Mutating an antibody Fv against an EthD domain-containing protein

The target is an EthD domain-containing protein from Actinomycetes.

Target sequence: MIKMIVLIKRRPDISAEEFGRYYEYEHAPLAARLLPAHVAAAIKDYRQDHAVRIGRGKTDPAYDCVTEFEFEDVAGLRIWTDWYRGEGGAALRVDEENFMDVGERVILVTEVRPTALGAPC

Starting Fv, with heavy and light chains each numbered sequentially: VH: QVQLVQSGAEVKKPGASVKVSCKASGYTFTDNFLHWVRQAPGQGLEWMGYIDPRLGFTKYAQNFQDRVTMTRDTSISTAYMELSRLRSDDTAVYYCARVNGELGPRAGFDYWGQGTTVTVSS VL: DIVMSQSPSSLSASVGDRVTITCKSSQSLLFSGTGKNYLAWYQQKPGKSPKLLIYWASSRASGVPDRFSGSGSGTDFTLTISSLQPEDFATYYCQQYWGPPTFGQGTKLEIK

Computed backbone of the complex, before any changes:
């Protein structure tokens, strides 16, 4: 199981509320409209983890969203990256510039290692 | 040439379910999201949710979340909206509507079905 | 939810009149990233489905006559009909699509 973790900062000139609404109501639906069926099938799970402010802190979170893509294996990840980097993903990459600071984006490809912290049964 | 043709009027008892169909023609069915909007008698318009016909993803309005199901059959270019546990205040005209903008930004609903009257009475 | 408030709720006018209908949103519909306003206007006649008139606050939909125009930005928007025709007597709705779509309560335009 391969998980791609994308750490996203909003553009400095938009608010956190604008970022969250655009991502949920504009960008994610655009991605759904653009994805070919074979690329969509390669993505086993997709999550947006939007940062929340906890406690009395006055500083912004380090990132505005963590987006998780889950693939069965590296071949699935390559189906996504080949499409995203190619002509098929061009409209999606253009739309990212409407709300993301693309220069501050961090991408980490990980291998999932499940951990059992208690005794089975 | 773009056309959304909905199923006929329905009369239901409270507690029943209704399933309204919306058949698309004149464009590629999977190219546009379909939304469902209702209008109670003498009232304004209320958004219920949408479906992506290509992938089957749905998003429902909060107040319908536990009662509505939106589906589609791409082989016959038809979307469906099912509303369960009907009550008298669900009496309305139900519309399907196409989002303007195939691969571009959203731009309102450019084509609407003719509407389906659902009457819920004891 | 973004609340949309229209005024007036109803309006009486004569053929040839210029009319304006206003729509106010509870929060800005202007997206700073693209400069677009997420607002549409619809016309609905009795027993008929709504018809799109205006999108992006000021863009006229295909087949909509020149006498219909939209203006405004942020929270305040206006639909203008420059010279009322007999077929323009209807109910008009504004709609935001910045978030989950919501509609104004409607403005009924009646013959005087």

Every structure here is a computed model of antibody and target, and every binding outcome is a prediction drawn from such models, not a measurement.

The first design introduces light Q27R into the starting Fv, which serves as the parent until a better design replaces it. Light Q27, in CDR-L1, only grazes target E17 and R21. The design scores below the parent and is set aside. The model cannot place it reliably on the target, so its contacts offer no explanation. Although arginine could pair with target E17, it might also be repelled by target R21.

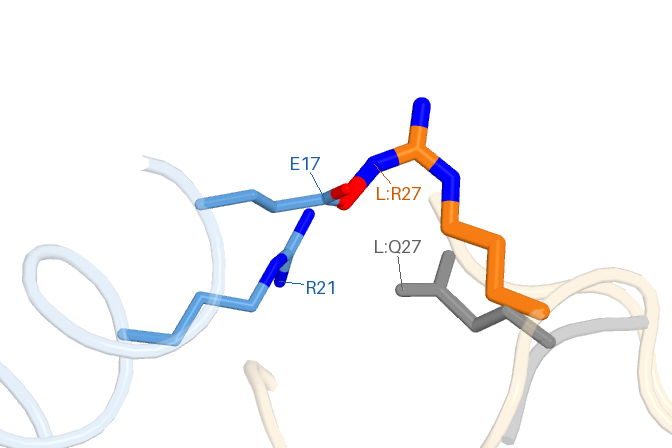
Light Q27R beside target E17 and R21, with the old side chain in gray, the new one in orange and target residues in blue. Here and below, any dashes link polar atoms that lie close in one sampled model; the discussion ignores those that don't recur across predictions.

Heavy P105V changes a CDR-H3 proline that makes only slight contact with target E26. Predicted affinity increases greatly, and this design becomes the parent. The valine rests against target E26, P29, L30 and R33. Its branched, nonpolar side chain probably covers a helical surface that proline leaves mostly unused, and removing the proline ring may also let the loop settle closer.

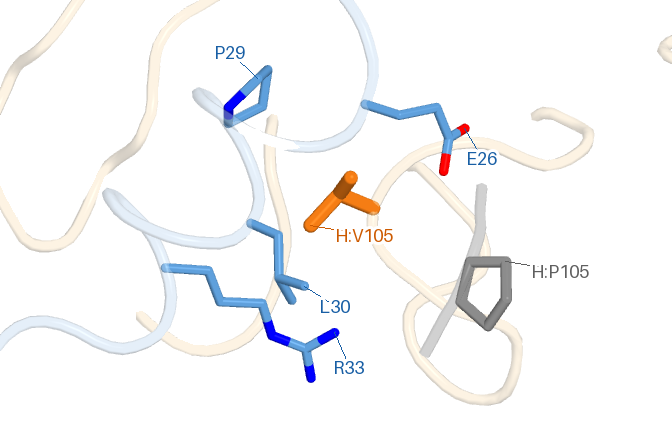
Heavy P105V with target E26, P29, L30 and R33, the old binder superimposed on the new pose.

The next design carries light F31S in CDR-L1, where the phenylalanine nestles among target I14, E18, Y22 and N98. The mutation is predicted to be strongly deleterious and is not kept. No dependable binding arrangement emerges. A small, polar serine presumably leaves empty the space that the aromatic ring fills.

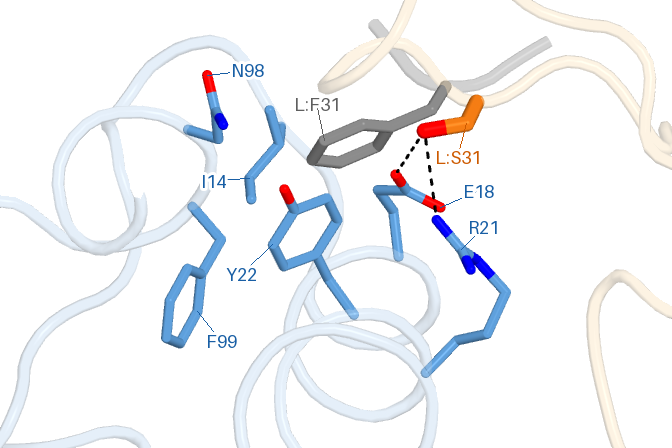
Light F31S among target I14, E18, R21, Y22, N98 and F99.

In CDR-H2, heavy F57I replaces a ring that lies against target A32. The design scores about level with the parent, which stays in place. Isoleucine only brushes target A32, suggesting that close contact between these positions contributes little.

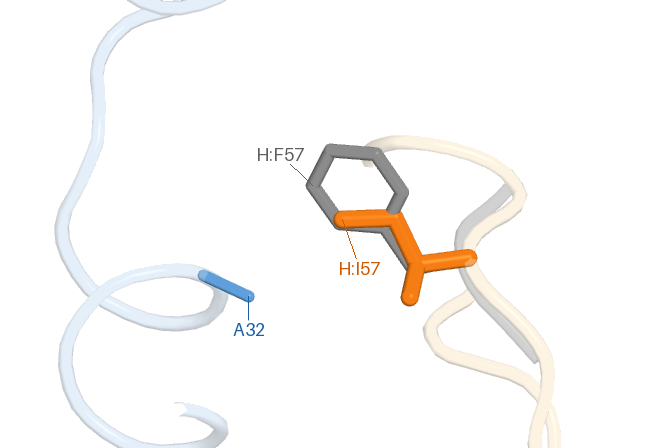
Heavy F57I next to target A32.

Heavy R106N alters a CDR-H3 arginine that hydrogen-bonds to the backbone of target Y25 and lies along target Y25 and E26. This mutation is predicted to be neutral, and arginine is retained. Asparagine loses the hydrogen bond and keeps only faint contact with both residues. The arginine therefore seems to matter less than its contacts would suggest.

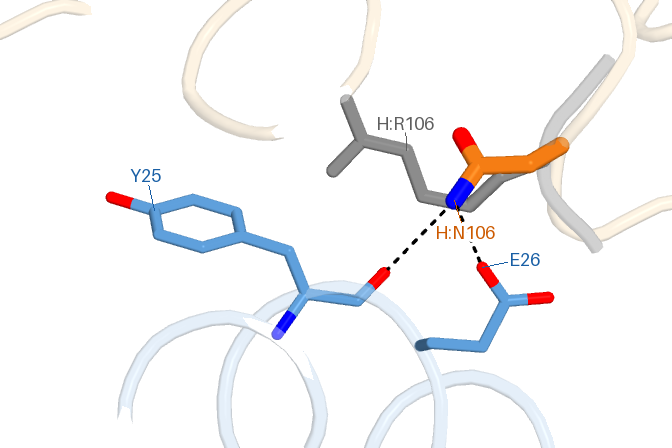
Heavy R106N with target Y25 and E26.

Heavy R54N makes the same exchange in CDR-H2, where the arginine hydrogen-bonds to the backbone of target A32, R33 and L35. It is predicted to improve binding and joins heavy P105V in the new parent. Asparagine bonds to the backbone of the same residues, so the contacts alone do not explain the gain. Perhaps a short, neutral amide gives up less freedom of movement on binding, or avoids placing a positive charge near target R33.

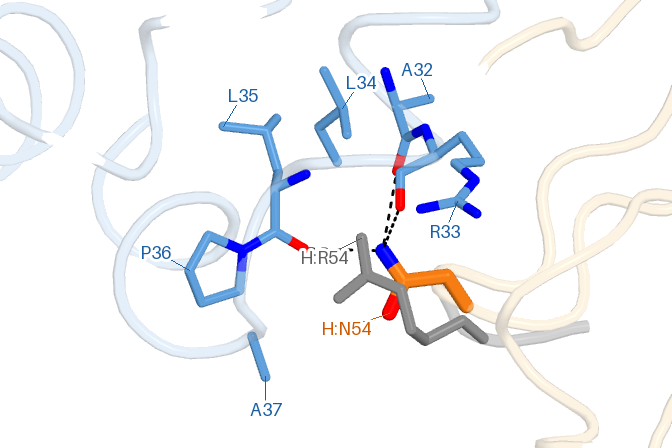
Heavy R54N alongside the target stretch from A32 to A37.

Light Y38I replaces a CDR-L1 tyrosine that both presses against target E26 and hydrogen-bonds to it. By the model, this design is far less likely to bind than the parent, and it is dropped. Its position on the target is uncertain. Isoleucine is shorter and has no hydroxyl, so it probably cannot supply the hydrogen bond or reproduce the ring's fit.

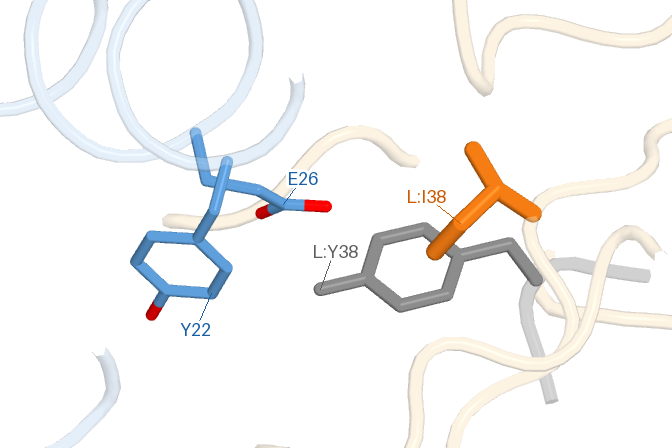
Light Y38I near target Y22 and E26.

Heavy F57I is now tried in the parent containing heavy N54, where the phenylalanine still contacts target A32. Predicted affinity is essentially unchanged, and the mutation is not carried forward. Isoleucine again makes only glancing contact with target A32, so the nearby mutation does not appear to alter this position's tolerance.

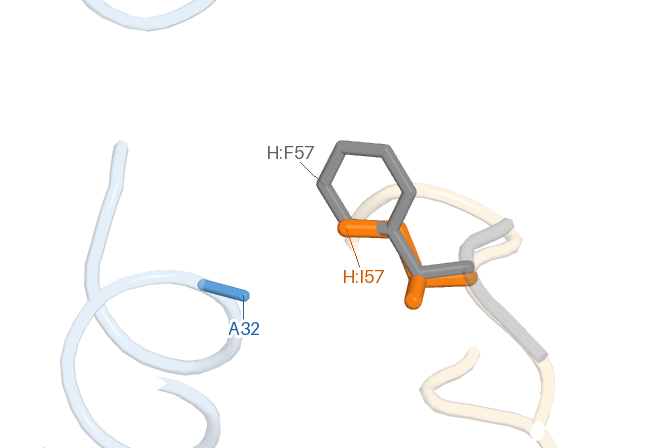
Heavy F57I and target A32.

Light F31R puts a long, charged side chain in place of the ring held among target I14, E18, Y22 and N98. The design scores far below the parent, so phenylalanine stays. The model finds no convincing placement for the variant. Target E18 might look like a partner for arginine, but any attraction apparently fails to make up for the lost nonpolar ring.

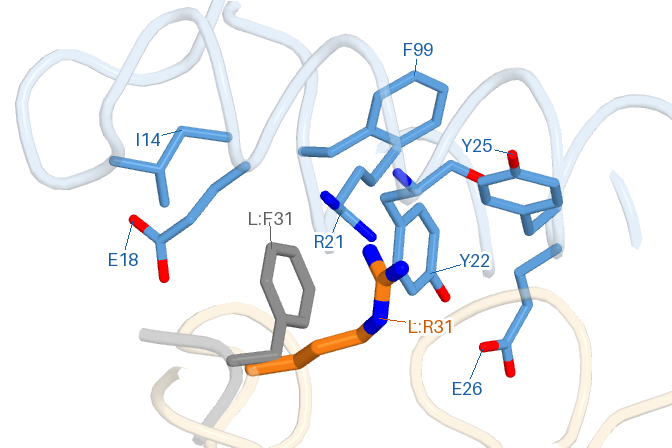
Light F31R superimposed on the parent's pose, with target I14, E18, R21, Y22, Y25, E26 and F99.

Light F31H exchanges that same phenylalanine, with its contacts to target I14, E18, Y22 and N98, for a different aromatic residue. Predicted affinity decreases sharply, and the parent is kept. The modeled complex is too uncertain to show new contacts. Histidine is smaller and more polar, so aromaticity alone seems insufficient. Together with serine and arginine, it points to a need for hydrophobic bulk here.

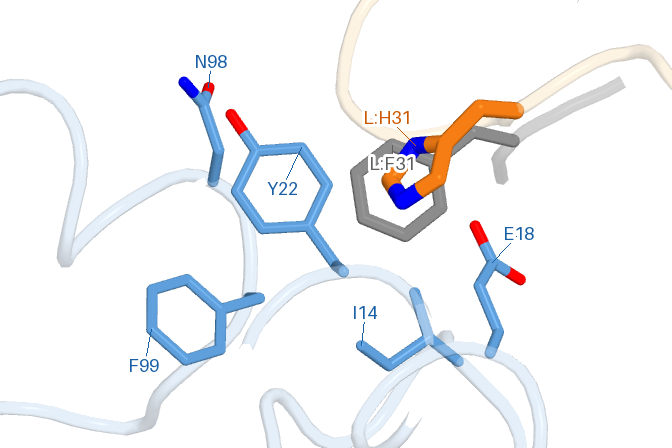
Light F31H among target I14, E18, Y22, N98 and F99.

Heavy Y50F removes the hydroxyl from a CDR-H2 tyrosine that just reaches target P29. The predicted effect is neutral, leaving the parent as it is. The phenylalanine has no consistent contact with the target, while heavy F57 gains one with target P29. Either the hydroxyl matters little or the neighboring ring compensates.

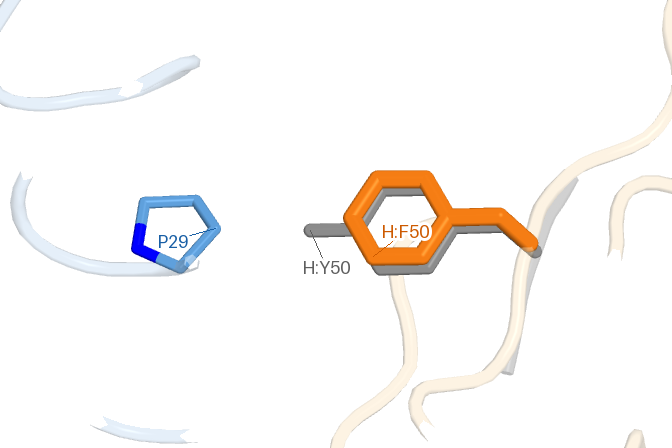
Heavy Y50F near target P29.

Heavy L103W enlarges a CDR-H3 residue that sits in loose contact with target L30 and A91. The mutation is predicted to impair binding severely and is discarded. Tryptophan does settle against target L30, and heavy R106 gains a salt bridge with target E26, but heavy V105 loses contact with target R33. The bulky ring may shift the loop, trading a valuable contact for less useful ones.

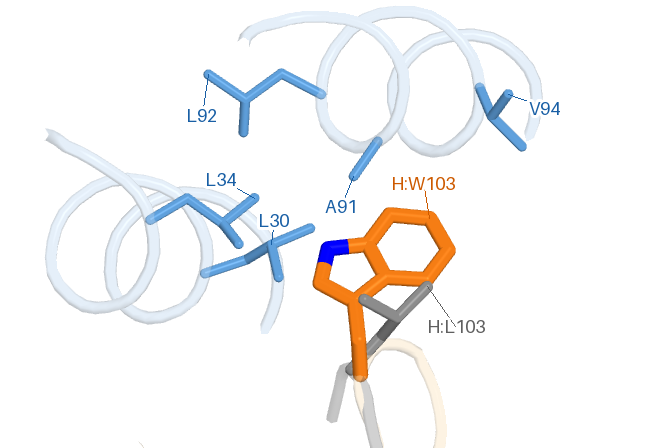
Heavy L103W with target L30, L34, A91, L92 and V94.

In CDR-H1, heavy D31N removes the charge from a residue that leans against target R33 and hydrogen-bonds to it through its own backbone. The design scores roughly the same as the parent and does not replace it. Asparagine preserves both interactions. This fits a contact that depends on the antibody's backbone more than on side-chain charge.

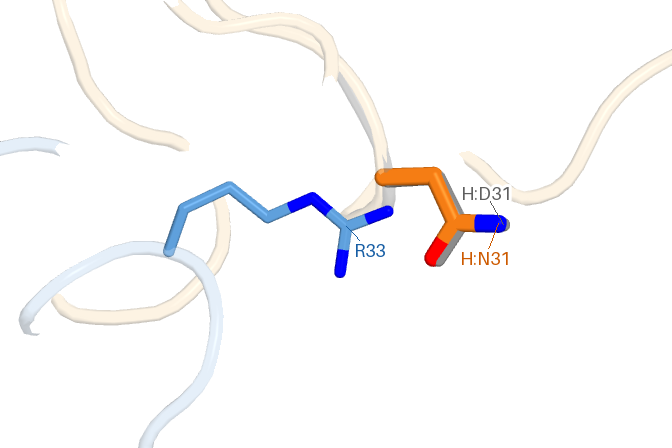
Heavy D31N beside target R33.

Light Y38K places a positive charge where tyrosine touches and hydrogen-bonds to target E26. The model rates this design much less likely to bind, and tyrosine remains. Lysine forms a salt bridge with target E26, and heavy K59 gains contact with target E24. However, target R33 loses its hydrogen bond to the heavy D31 backbone and its contacts with heavy F33 and V105. Taken with the isoleucine result, this suggests that tyrosine helps seat the whole Fv in a way that a charge pair does not.

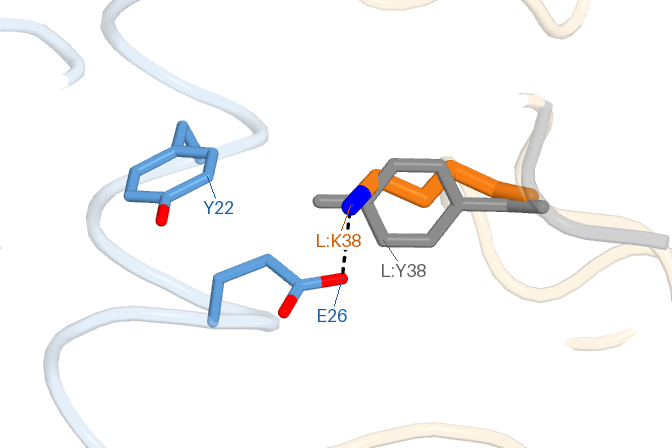
Light Y38K near target Y22 and E26.

Heavy N54E introduces an acid where asparagine hydrogen-bonds to the backbone of target A32, R33 and L35. Predicted affinity decreases steeply, so asparagine is kept. No trustworthy pose is obtained. The end of this target helix probably presents carbonyl oxygens, to which arginine and asparagine can both donate hydrogen bonds. A charged glutamate side chain cannot, and would tend to be repelled.

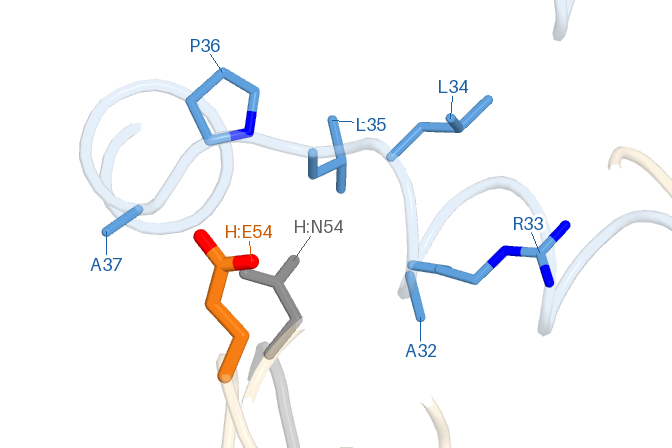
Heavy N54E alongside the target stretch from A32 to A37.

The best design overall combines heavy P105V and heavy R54N, with the light chain unchanged. It scores far above the starting Fv, and its interface is predicted with moderate confidence.

Final sequence: VH: QVQLVQSGAEVKKPGASVKVSCKASGYTFTDNFLHWVRQAPGQGLEWMGYIDPNLGFTKYAQNFQDRVTMTRDTSISTAYMELSRLRSDDTAVYYCARVNGELGVRAGFDYWGQGTTVTVSS VL: DIVMSQSPSSLSASVGDRVTITCKSSQSLLFSGTGKNYLAWYQQKPGKSPKLLIYWASSRASGVPDRFSGSGSGTDFTLTISSLQPEDFATYYCQQYWGPPTFGQGTKLEIK

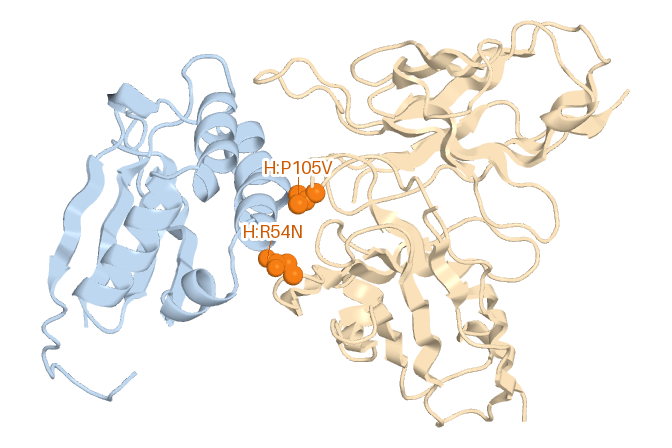
The whole final complex, with the target in pale blue, the Fv in pale orange, and the side chains from heavy P105V and R54N as orange spheres.

The predictions favor a binder that fits closely along the target's helical surface, from around E18 to R33. On the light chain, they favor a large hydrophobic ring at F31, set among target I14, E18, Y22 and N98, and a tyrosine at position 38 that both touches and hydrogen-bonds to target E26. On the heavy chain, they favor compact, nonpolar V105 against target P29, L30 and R33, and a short, neutral hydrogen-bond donor, N54, facing the backbone of target A32, R33 and L35. Heavy D31, Y50, F57 and R106 tolerate the mutations tried. Other contact residues, including heavy F33, L55 and K59 and light S32 and W98, remain untested.

The predictions disfavor small or polar replacements for light F31, isoleucine or lysine at light 38, an acid at heavy 54, and tryptophan's bulk at heavy 103. They also caution against judging a mutation by a new salt bridge: both designs that gain one to target E26 while losing contact with target R33 score far below their parent.